Client: What is the starting design, and how does it sit on the target?

The target is the flagellar protein FliT from Dechloromonas: MAEKSLLAFFEKLQEISQTMLATREDGNWDQLELLIAARSEMIRNHQDGNYPAPSPVDRQKIRVICENIQRSDKGILEDATEWRDQIRQFILK

The starting nanobody is: QVQLVESGGGLVQAGGSLRLSCAASGFTFNTLITAWYRQAPGKEREWVAAIANVLGLTKYADSVKGRFTISRDNAKNTVYLQMNSLKPEDTAVYYCYVRNTLQYWGQGTQVTVSA

The two are predicted to dock like this:
Amino acid sequence: MAEKSLLAFFEKLQEISQTMLATREDGNWDQLELLIAARSEMIRNHQDGNYPAPSPVDRQKIRVICENIQRSDKGILEDATEWRDQIRQFILK
Amino acid sequence: QVQLVESGGGLVQAGGSLRLSCAASGFTFNTLITAWYRQAPGKEREWVAAIANVLGLTKYADSVKGRFTISRDNAKNTVYLQMNSLKPEDTAVYYCYVRNTLQYWGQGTQVTVSA
């Protein structure tokens, strides 16, 4: 139950990030805050996870997802460097 | 076809309680945000409460904190708004709202709180 694939985890992060951007564009600030908090907790909960090494295909998909998240986060998060470092840690594991 | 159906509205005296339901078909509540909005006559639609599907985090408008509770039942594909200690100013049409990359609105259910 706690052993979901690393790709599936990043696919969920991408969905959250896409929705954060759309929610910000709508001006739904309370919903945006809730999405930011949920994503942060999701990342924190999975930093202790033990994932099998992803396949080369999955690794490339994860890389693309990270790039998409970084792009969509531009202007939403005050510390884009911290986000980039957190995602890099998931990829390097 | 995606549908959101609200129910549980009605007429209640001030101080009373109602529980609204929002049932989804055509998708599951494994989307990111479910929220309730309300619109009183002559006013703009306003946000009331939201629940994030991930981890079940909740957030409430200041005007309803401590009186309203949002919750979900993923097995029934339903989100609830428990409204306690109702006031006449809570009178409005209440709308269910679901957000992923697209937005979906219900048709609304009338809540009327008499003095």
């Amino acid at each position: 139950m706690a052993e979901k694939s690393l790709l599936a985890f990043f696919e969920k992060l991408q969905e959250i990030s896409q929705t954060m951007l759309a929610t910000r564009e709508d001006g739904n600030w309370d919903q945006l805050e809730l999405l930011i908090a949920a994503r942060s907790e999701m990342i924190r909960n999975h930093q202790d996870g033990n994932y099998p090494a992803p396949s080369p295909v999955d690794r490339q998909k994860i890389r693309v997802i990270c790039e998409n998240i970084q792009r969509s986060d531009k202007g939403i998060l005050e510390d884009a460097t911290e986000w980039r470092d957190q995602i890099r840690q998931f990829i390097l594991k | 076809q995606v549908q959101l159906v609200e129910s549980g509205g009605g007429l209640v005296q001030a101080g009373g309680s109602l529980r609204l339901s929002c049932a989804a078909s055509g998708f599951t509540f494994n989307t990111l945000i479910t929220a309730w909005y309300r619109q009183a006559p002559g006013k703009e639609r306003e946000w009331v409460a939201a629940i994030a599907n991930v981890l079940g985090l909740t957030k409430y408008a200041d005007s309803v904190k401590g009186r309203f509770t949002i919750s979900r039942d993923n097995a029934k594909n339903t989100v609830y708004l428990q409204m306690n200690s109702l006031k006449p100013e809570d009178t409005a049409v209440y709308y269910c709202y679901v957000r992923n990359t697209l937005q979906y609105w219900g048709q609304g259910t009338q809540v009327t709180v008499s003095a």

Consultant: Every structure and outcome here is computed, not measured. Numbering runs sequentially along each chain, without an antibody scheme.

The nanobody lies against a largely helical surface. In CDR1, L32 rests on the target's E15, I16 and T19, and I33 on its Q31, L34 and L35. CDR2 residues A52, V54, L55 and L57 cover the target's L34, M42, E41, A37 and A38, while K59 pairs with its E33. Framework Y37 hydrogen-bonds to the target's Q31, and CDR3 residue R99 reaches its D26.

Client: Does R99L improve on the starting design?

Consultant: No, predicted binding declines. In CDR3, R99 lies against the target's A22, hydrogen-bonds to its backbone and forms a salt bridge with D26. Leucine can make neither polar interaction, which may be why this design finds no reliable pose.

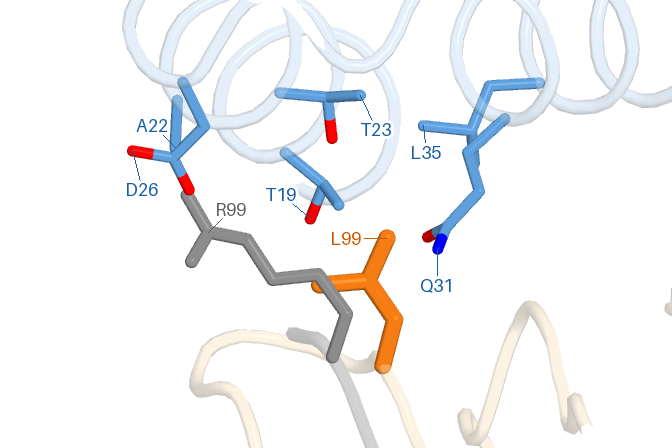
R99L near the target's A22 and D26, with the old side chain gray, the new one orange and target residues blue. In every panel, a dashed line is a polar contact in that particular model; the discussion ignores those that don't recur across predictions.

Client: I'm worried I33V might wreck binding. Should I be?

Consultant: No, it is predicted to leave binding alone. The shorter CDR1 side chain keeps the target's Q31 and L35 but loses L34, while the binder's Y37 gains a hydrogen bond to the target's N28. A little trimming seems tolerated, but I33 stays.

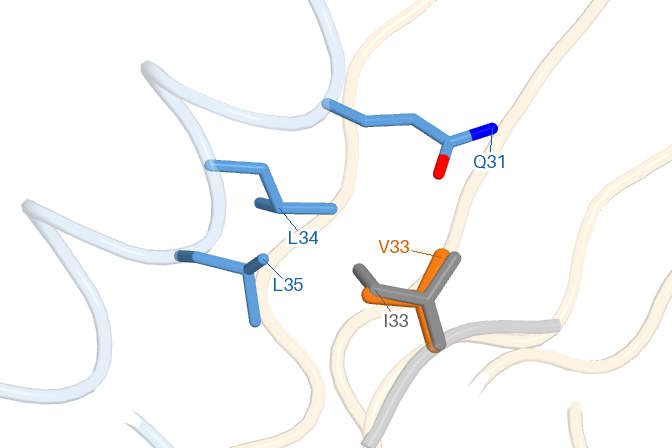
I33V beside the target's Q31, L34 and L35.

Client: What is the net effect of T58S?

Consultant: No net effect is predicted. Both residues only graze the target's L34 from CDR2, so the lost methyl group probably contributes little. T58 remains.

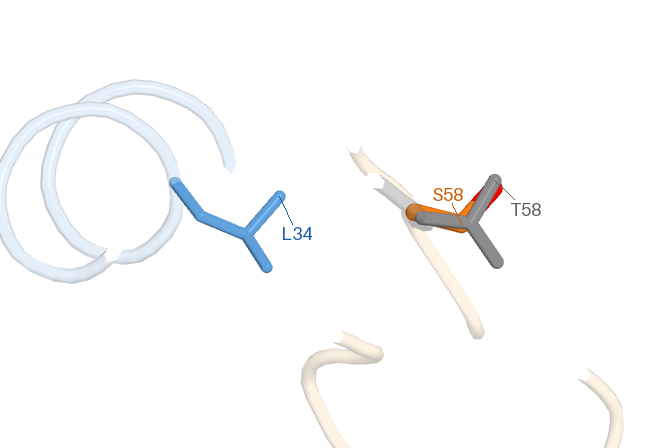
T58S near the target's L34.

Client: Does L57F bind better than the working design?

Consultant: No, modelled binding is on a par. Phenylalanine keeps this CDR2 position against the target's A37 and A38 and also reaches E41. There seems to be room for a ring but no reward for it, so L57 stays.

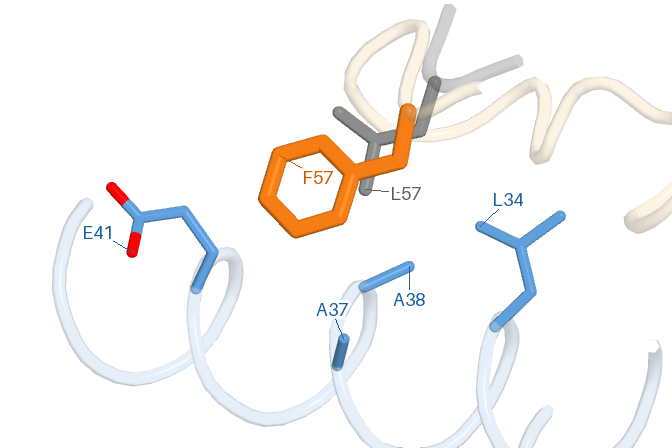
L57F with the target's A37, A38 and E41.

Client: Should I worry that Q103R spoils binding?

Consultant: No, it is predicted to enhance it. In CDR3, glutamine only brushes the target's D26, whereas arginine forms a salt bridge with it. A long, positive side chain plausibly suits this acidic spot. Q103R joins the working design.

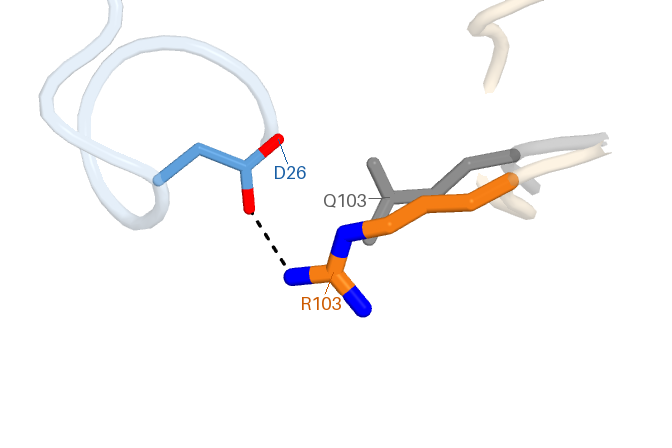
Q103R beside the target's D26.

Client: What is the net effect of F29R together with L55E?

Consultant: A predicted gain. Position 29 in CDR1 has no lasting target contact before or after. At 55 in CDR2, glutamate gives up leucine's contact with the target's A38, keeps E41 and M42, and adds a hydrogen bond to N45. The binder's N30, R99 and T101 also settle against the target's E15, Q31 and Q18 respectively, while Y37 loses its bond to Q31.

The bond to N45 may help, but neither mutation appears alone, so neither can take the credit. Both are carried forward.

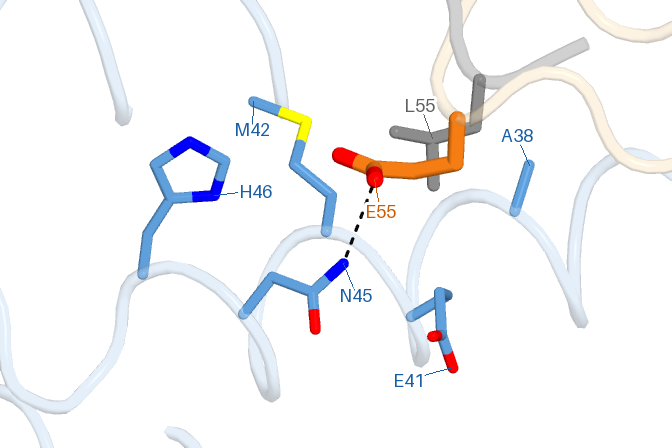
L55E among the target's A38, E41, M42 and N45.

Client: Is L57A an improvement on that working design?

Consultant: No, predicted binding falls. Alanine no longer covers the target's A37 and A38 and merely skims L34, while the binder's R99 shifts from the target's Q31 to T23. Since leucine and phenylalanine fare alike, these small target residues seem to need a sizeable partner. L57 is kept.

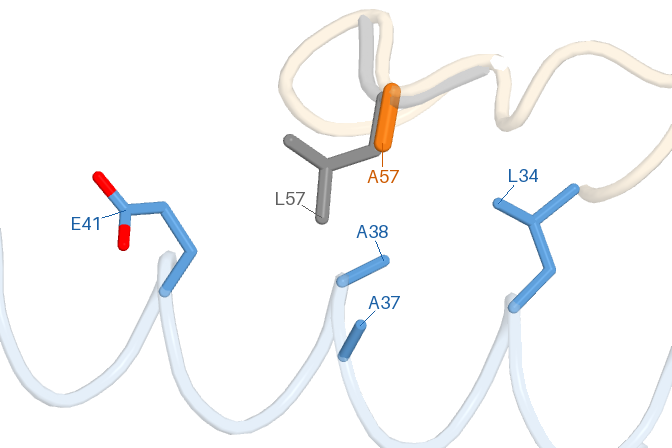
L57A facing the target's L34, A37 and A38.

Client: Could N30D in the binder damage binding?

Consultant: No, computed binding stays about level. In CDR1, asparagine hydrogen-bonds to the target's E15. Aspartate instead forms a salt bridge with the target's K12 but puts a negative charge close to E15. Attraction and repulsion may cancel, and N30 stays.

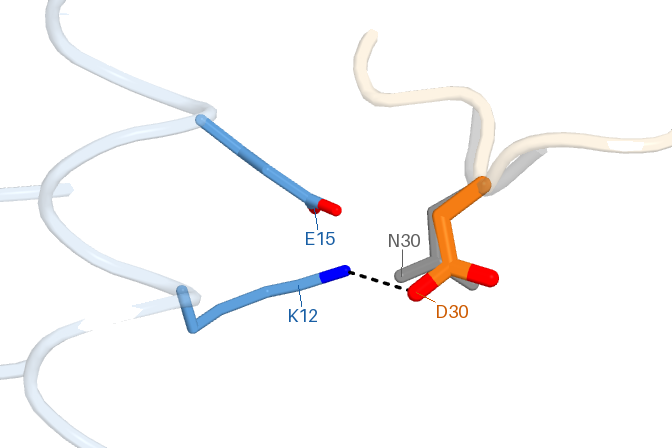
The binder's N30D near the target's K12 and E15.

Client: What does A50P do on balance?

Consultant: It brings a predicted net loss. Proline presses on the target's L34, which alanine hardly reaches from CDR2. The binder's Y37 regains its bond to the target's Q31, but R99 loses its packing against Q31, and R103 against D26. Proline also restricts the backbone and lacks an amide hydrogen, so it may disturb the binder's local structure. The mutation is dropped.

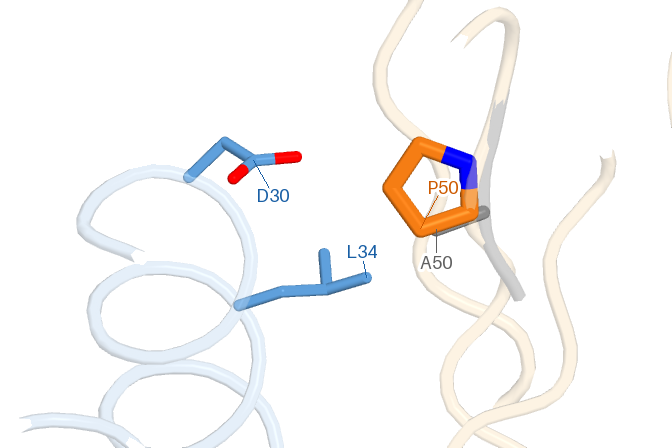
A50P near the target's D30 and L34.

Client: Does the binder's L32I improve on the working design?

Consultant: Yes, predicted binding improves. Both side chains sit on the target's I16 and T19 from CDR1. Isoleucine branches nearer the backbone and may fit more snugly, but the contacts don't explain the gain: the changes elsewhere are the same as with A50P. L32I is carried forward.

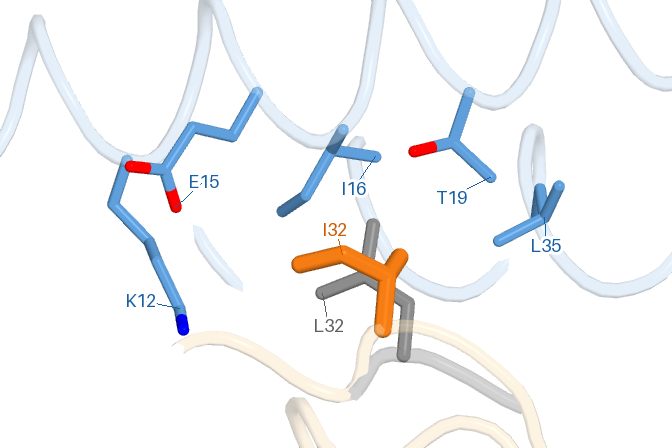
The binder's L32I against the target's I16 and T19.

Client: I'm worried R99N might weaken binding. Should I be?

Consultant: No, the prediction is that it strengthens it. Position 99 gives up the target's A22 and the salt bridge with D26, and asparagine instead rests on T19 and hydrogen-bonds to T23. The binder's R103 takes over A22, including the backbone hydrogen bond, and adds a salt bridge with the target's E25.

The shorter residue seems to make room for R103. Unlike the earlier leucine, it can hydrogen-bond, and it has another arginine nearby to serve the acidic patch. R99N enters the working design.

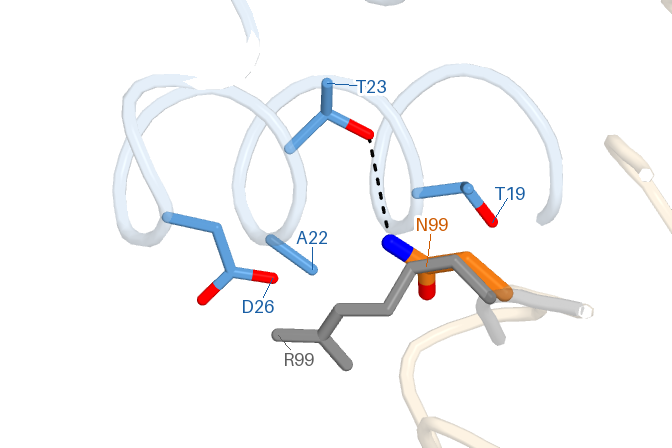
R99N with the target's T19, A22, T23 and D26.

Client: What is the net effect of T101V?

Consultant: None is predicted. These similarly shaped residues both lie against the target's Q18 from CDR3, suggesting that the hydroxyl is dispensable. T101 stays.

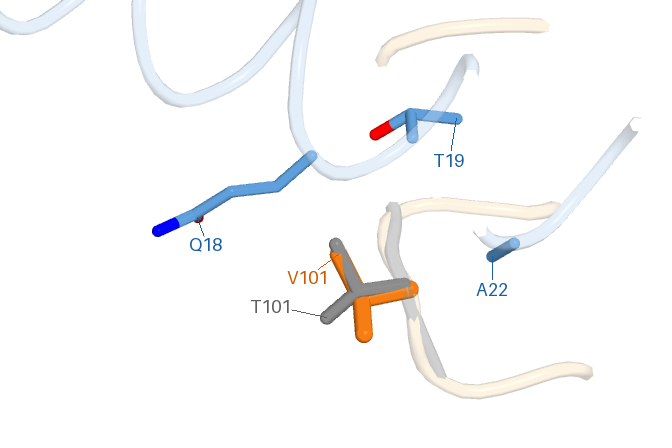
T101V beside the target's Q18.

Client: Do N30L and Y97V together improve binding?

Consultant: No, predicted binding drops sharply. Leucine loses the hydrogen bond to the target's E15, and valine loses the light touch that Y97 in CDR3 has on the target's D26, N28 and Q31.

The binder's Y37 also loses its bond to the target's Q31, and N99 lets go of T19 and T23, although W47 and N100 find new hydrogen bonds to Q31 and D26. Y97 may support its neighbours, but this design cannot separate the mutations. Neither is kept.

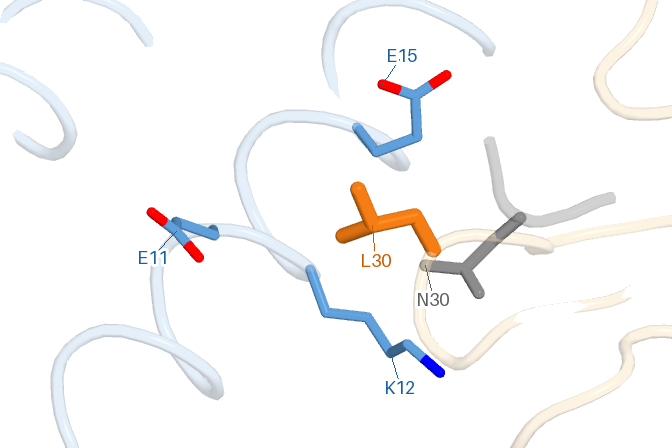
The binder's N30L near the target's E11, K12 and E15.

Client: Should I be concerned about N30P?

Consultant: No, modelled binding is much the same. Proline also forfeits the hydrogen bond to the target's E15, so that bond looks expendable. This points toward Y97V in the previous loss, though leucine could carry a cost of its own. N30 remains.

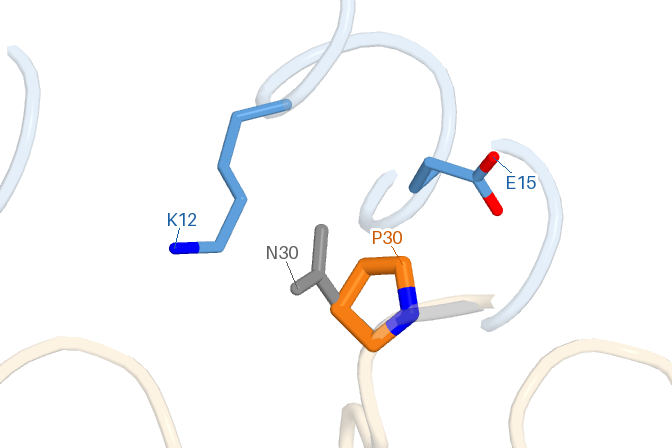
The binder's N30P near the target's K12 and E15.

Client: What is the net effect of A52R with V54A?

Consultant: A large predicted loss, with no dependable pose. In the working design's CDR2, A52 sits against the target's L34, and V54 against its I16 and M42. Arginine may crowd a nonpolar spot, and alanine may leave a gap. Either could be responsible, and both are dropped.

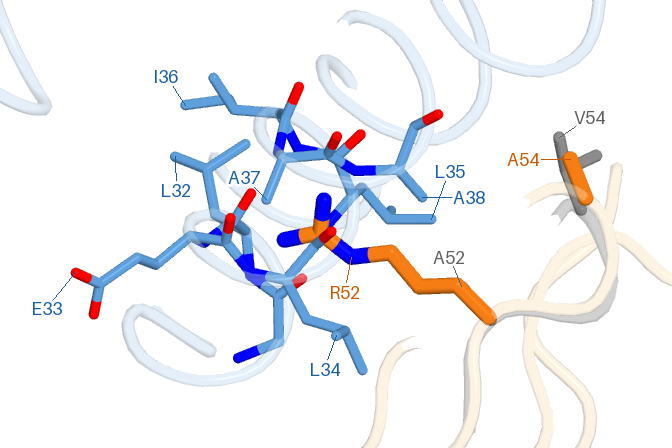
A52R and V54A laid onto the earlier design's pose, near the target's L34, L35, A37 and A38.

Client: Does reverting with R103Q improve on the working design?

Consultant: No, predicted binding is far worse. Glutamine hydrogen-bonds to the target's D26 but loses the salt bridges with E25 and D26 and the hold on A22. The binder's W47 and T101 also leave the target's Q31 and Q18, despite new hydrogen bonds from Y37 and N99.

This loss exceeds the original gain from Q103R, probably because position 99 no longer supplies an arginine for the acidic patch. R103 stays.

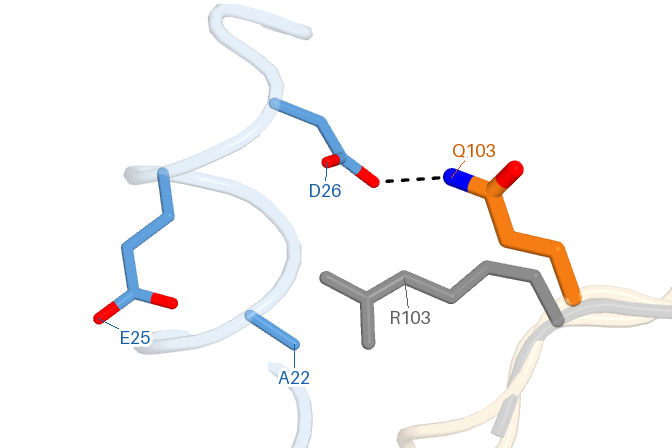
R103Q facing the target's A22, E25 and D26.

Client: Might T58V harm binding?

Consultant: No, little change is predicted. Like threonine and serine, valine only skims the target's L34, so this position seems indifferent among these small residues. T58 is retained.

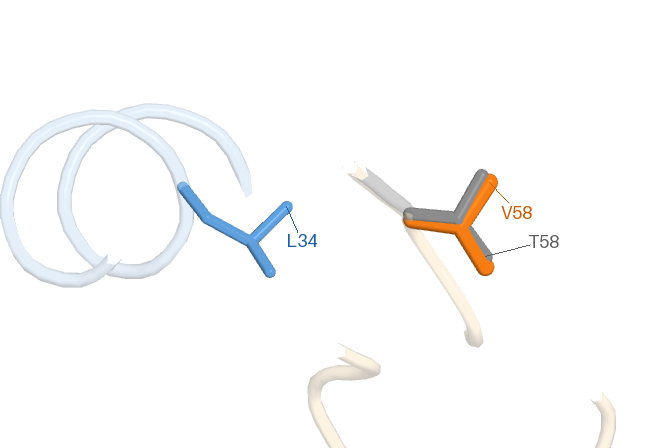
T58V near the target's L34.

Client: Where do I32S and N99H together leave binding?

Consultant: At a large predicted loss. Serine loses isoleucine's hold on the target's I16 and T19, while histidine keeps position 99's contact with T19 and hydrogen bond to T23. The binder's N30, W47 and R103 lose contacts with the target's E15, Q31 and A22 respectively, although Y97 gains packing on Q31.

Removing the hydrophobic side chain at 32 is the likelier cause, but histidine's bulk could also disturb R103. Neither mutation is kept.

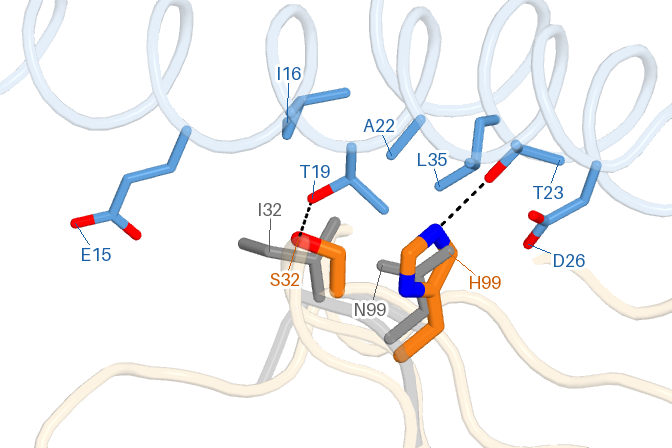
The binder's I32S and N99H with the target's I16, T19, A22 and T23.

Client: Which design is best overall?

Consultant: The one carrying F29R, L32I, L55E, R99N and Q103R. Its predicted binding is far better than the start's, and its interface is modelled with confidence.

Its sequence is: QVQLVESGGGLVQAGGSLRLSCAASGFTRNTIITAWYRQAPGKEREWVAAIANVEGLTKYADSVKGRFTISRDNAKNTVYLQMNSLKPEDTAVYYCYVNNTLRYWGQGTQVTVSA

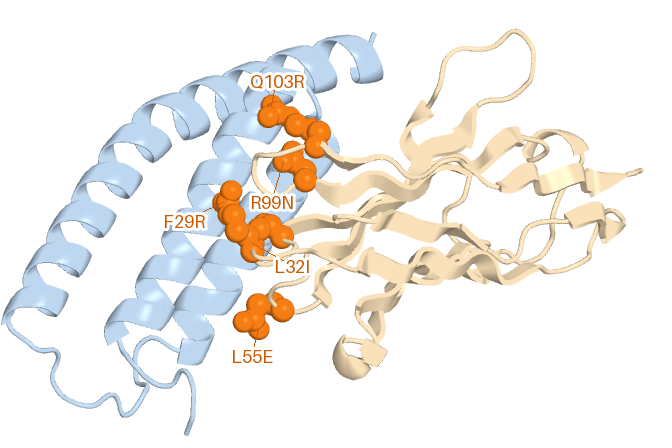
The final complex, with the target pale blue, the binder pale orange and side chains that differ from the start as orange spheres.

Client: What does this target want from a binder?

Consultant: The predictions favor a hydrophobic centre with polar contacts around it. The binder's I32 covers the target's I16 and T19, I33 its Q31 and L35, and L57 its A37 and A38, where leucine or phenylalanine serves. Small A52 and branched V54 meet the target's L34, I16 and M42, though they are only varied together.

The clearest preference is for arginine at binder position 103, reaching the target's A22, E25 and D26, alongside a short hydrogen-bonding residue at 99 for T23. The binder's K59 pairs with the target's D30 and E33, Y37 bonds to its Q31, and E55 to its N45, although their separate contributions are unknown. Binder positions 30, 58 and 101 tolerate the single mutations tried.

The predictions argue against shrinking 57 to alanine, putting proline at 50, or leaving the acidic patch without an arginine. They also disfavor the pairs N30L with Y97V, A52R with V54A, and I32S with N99H.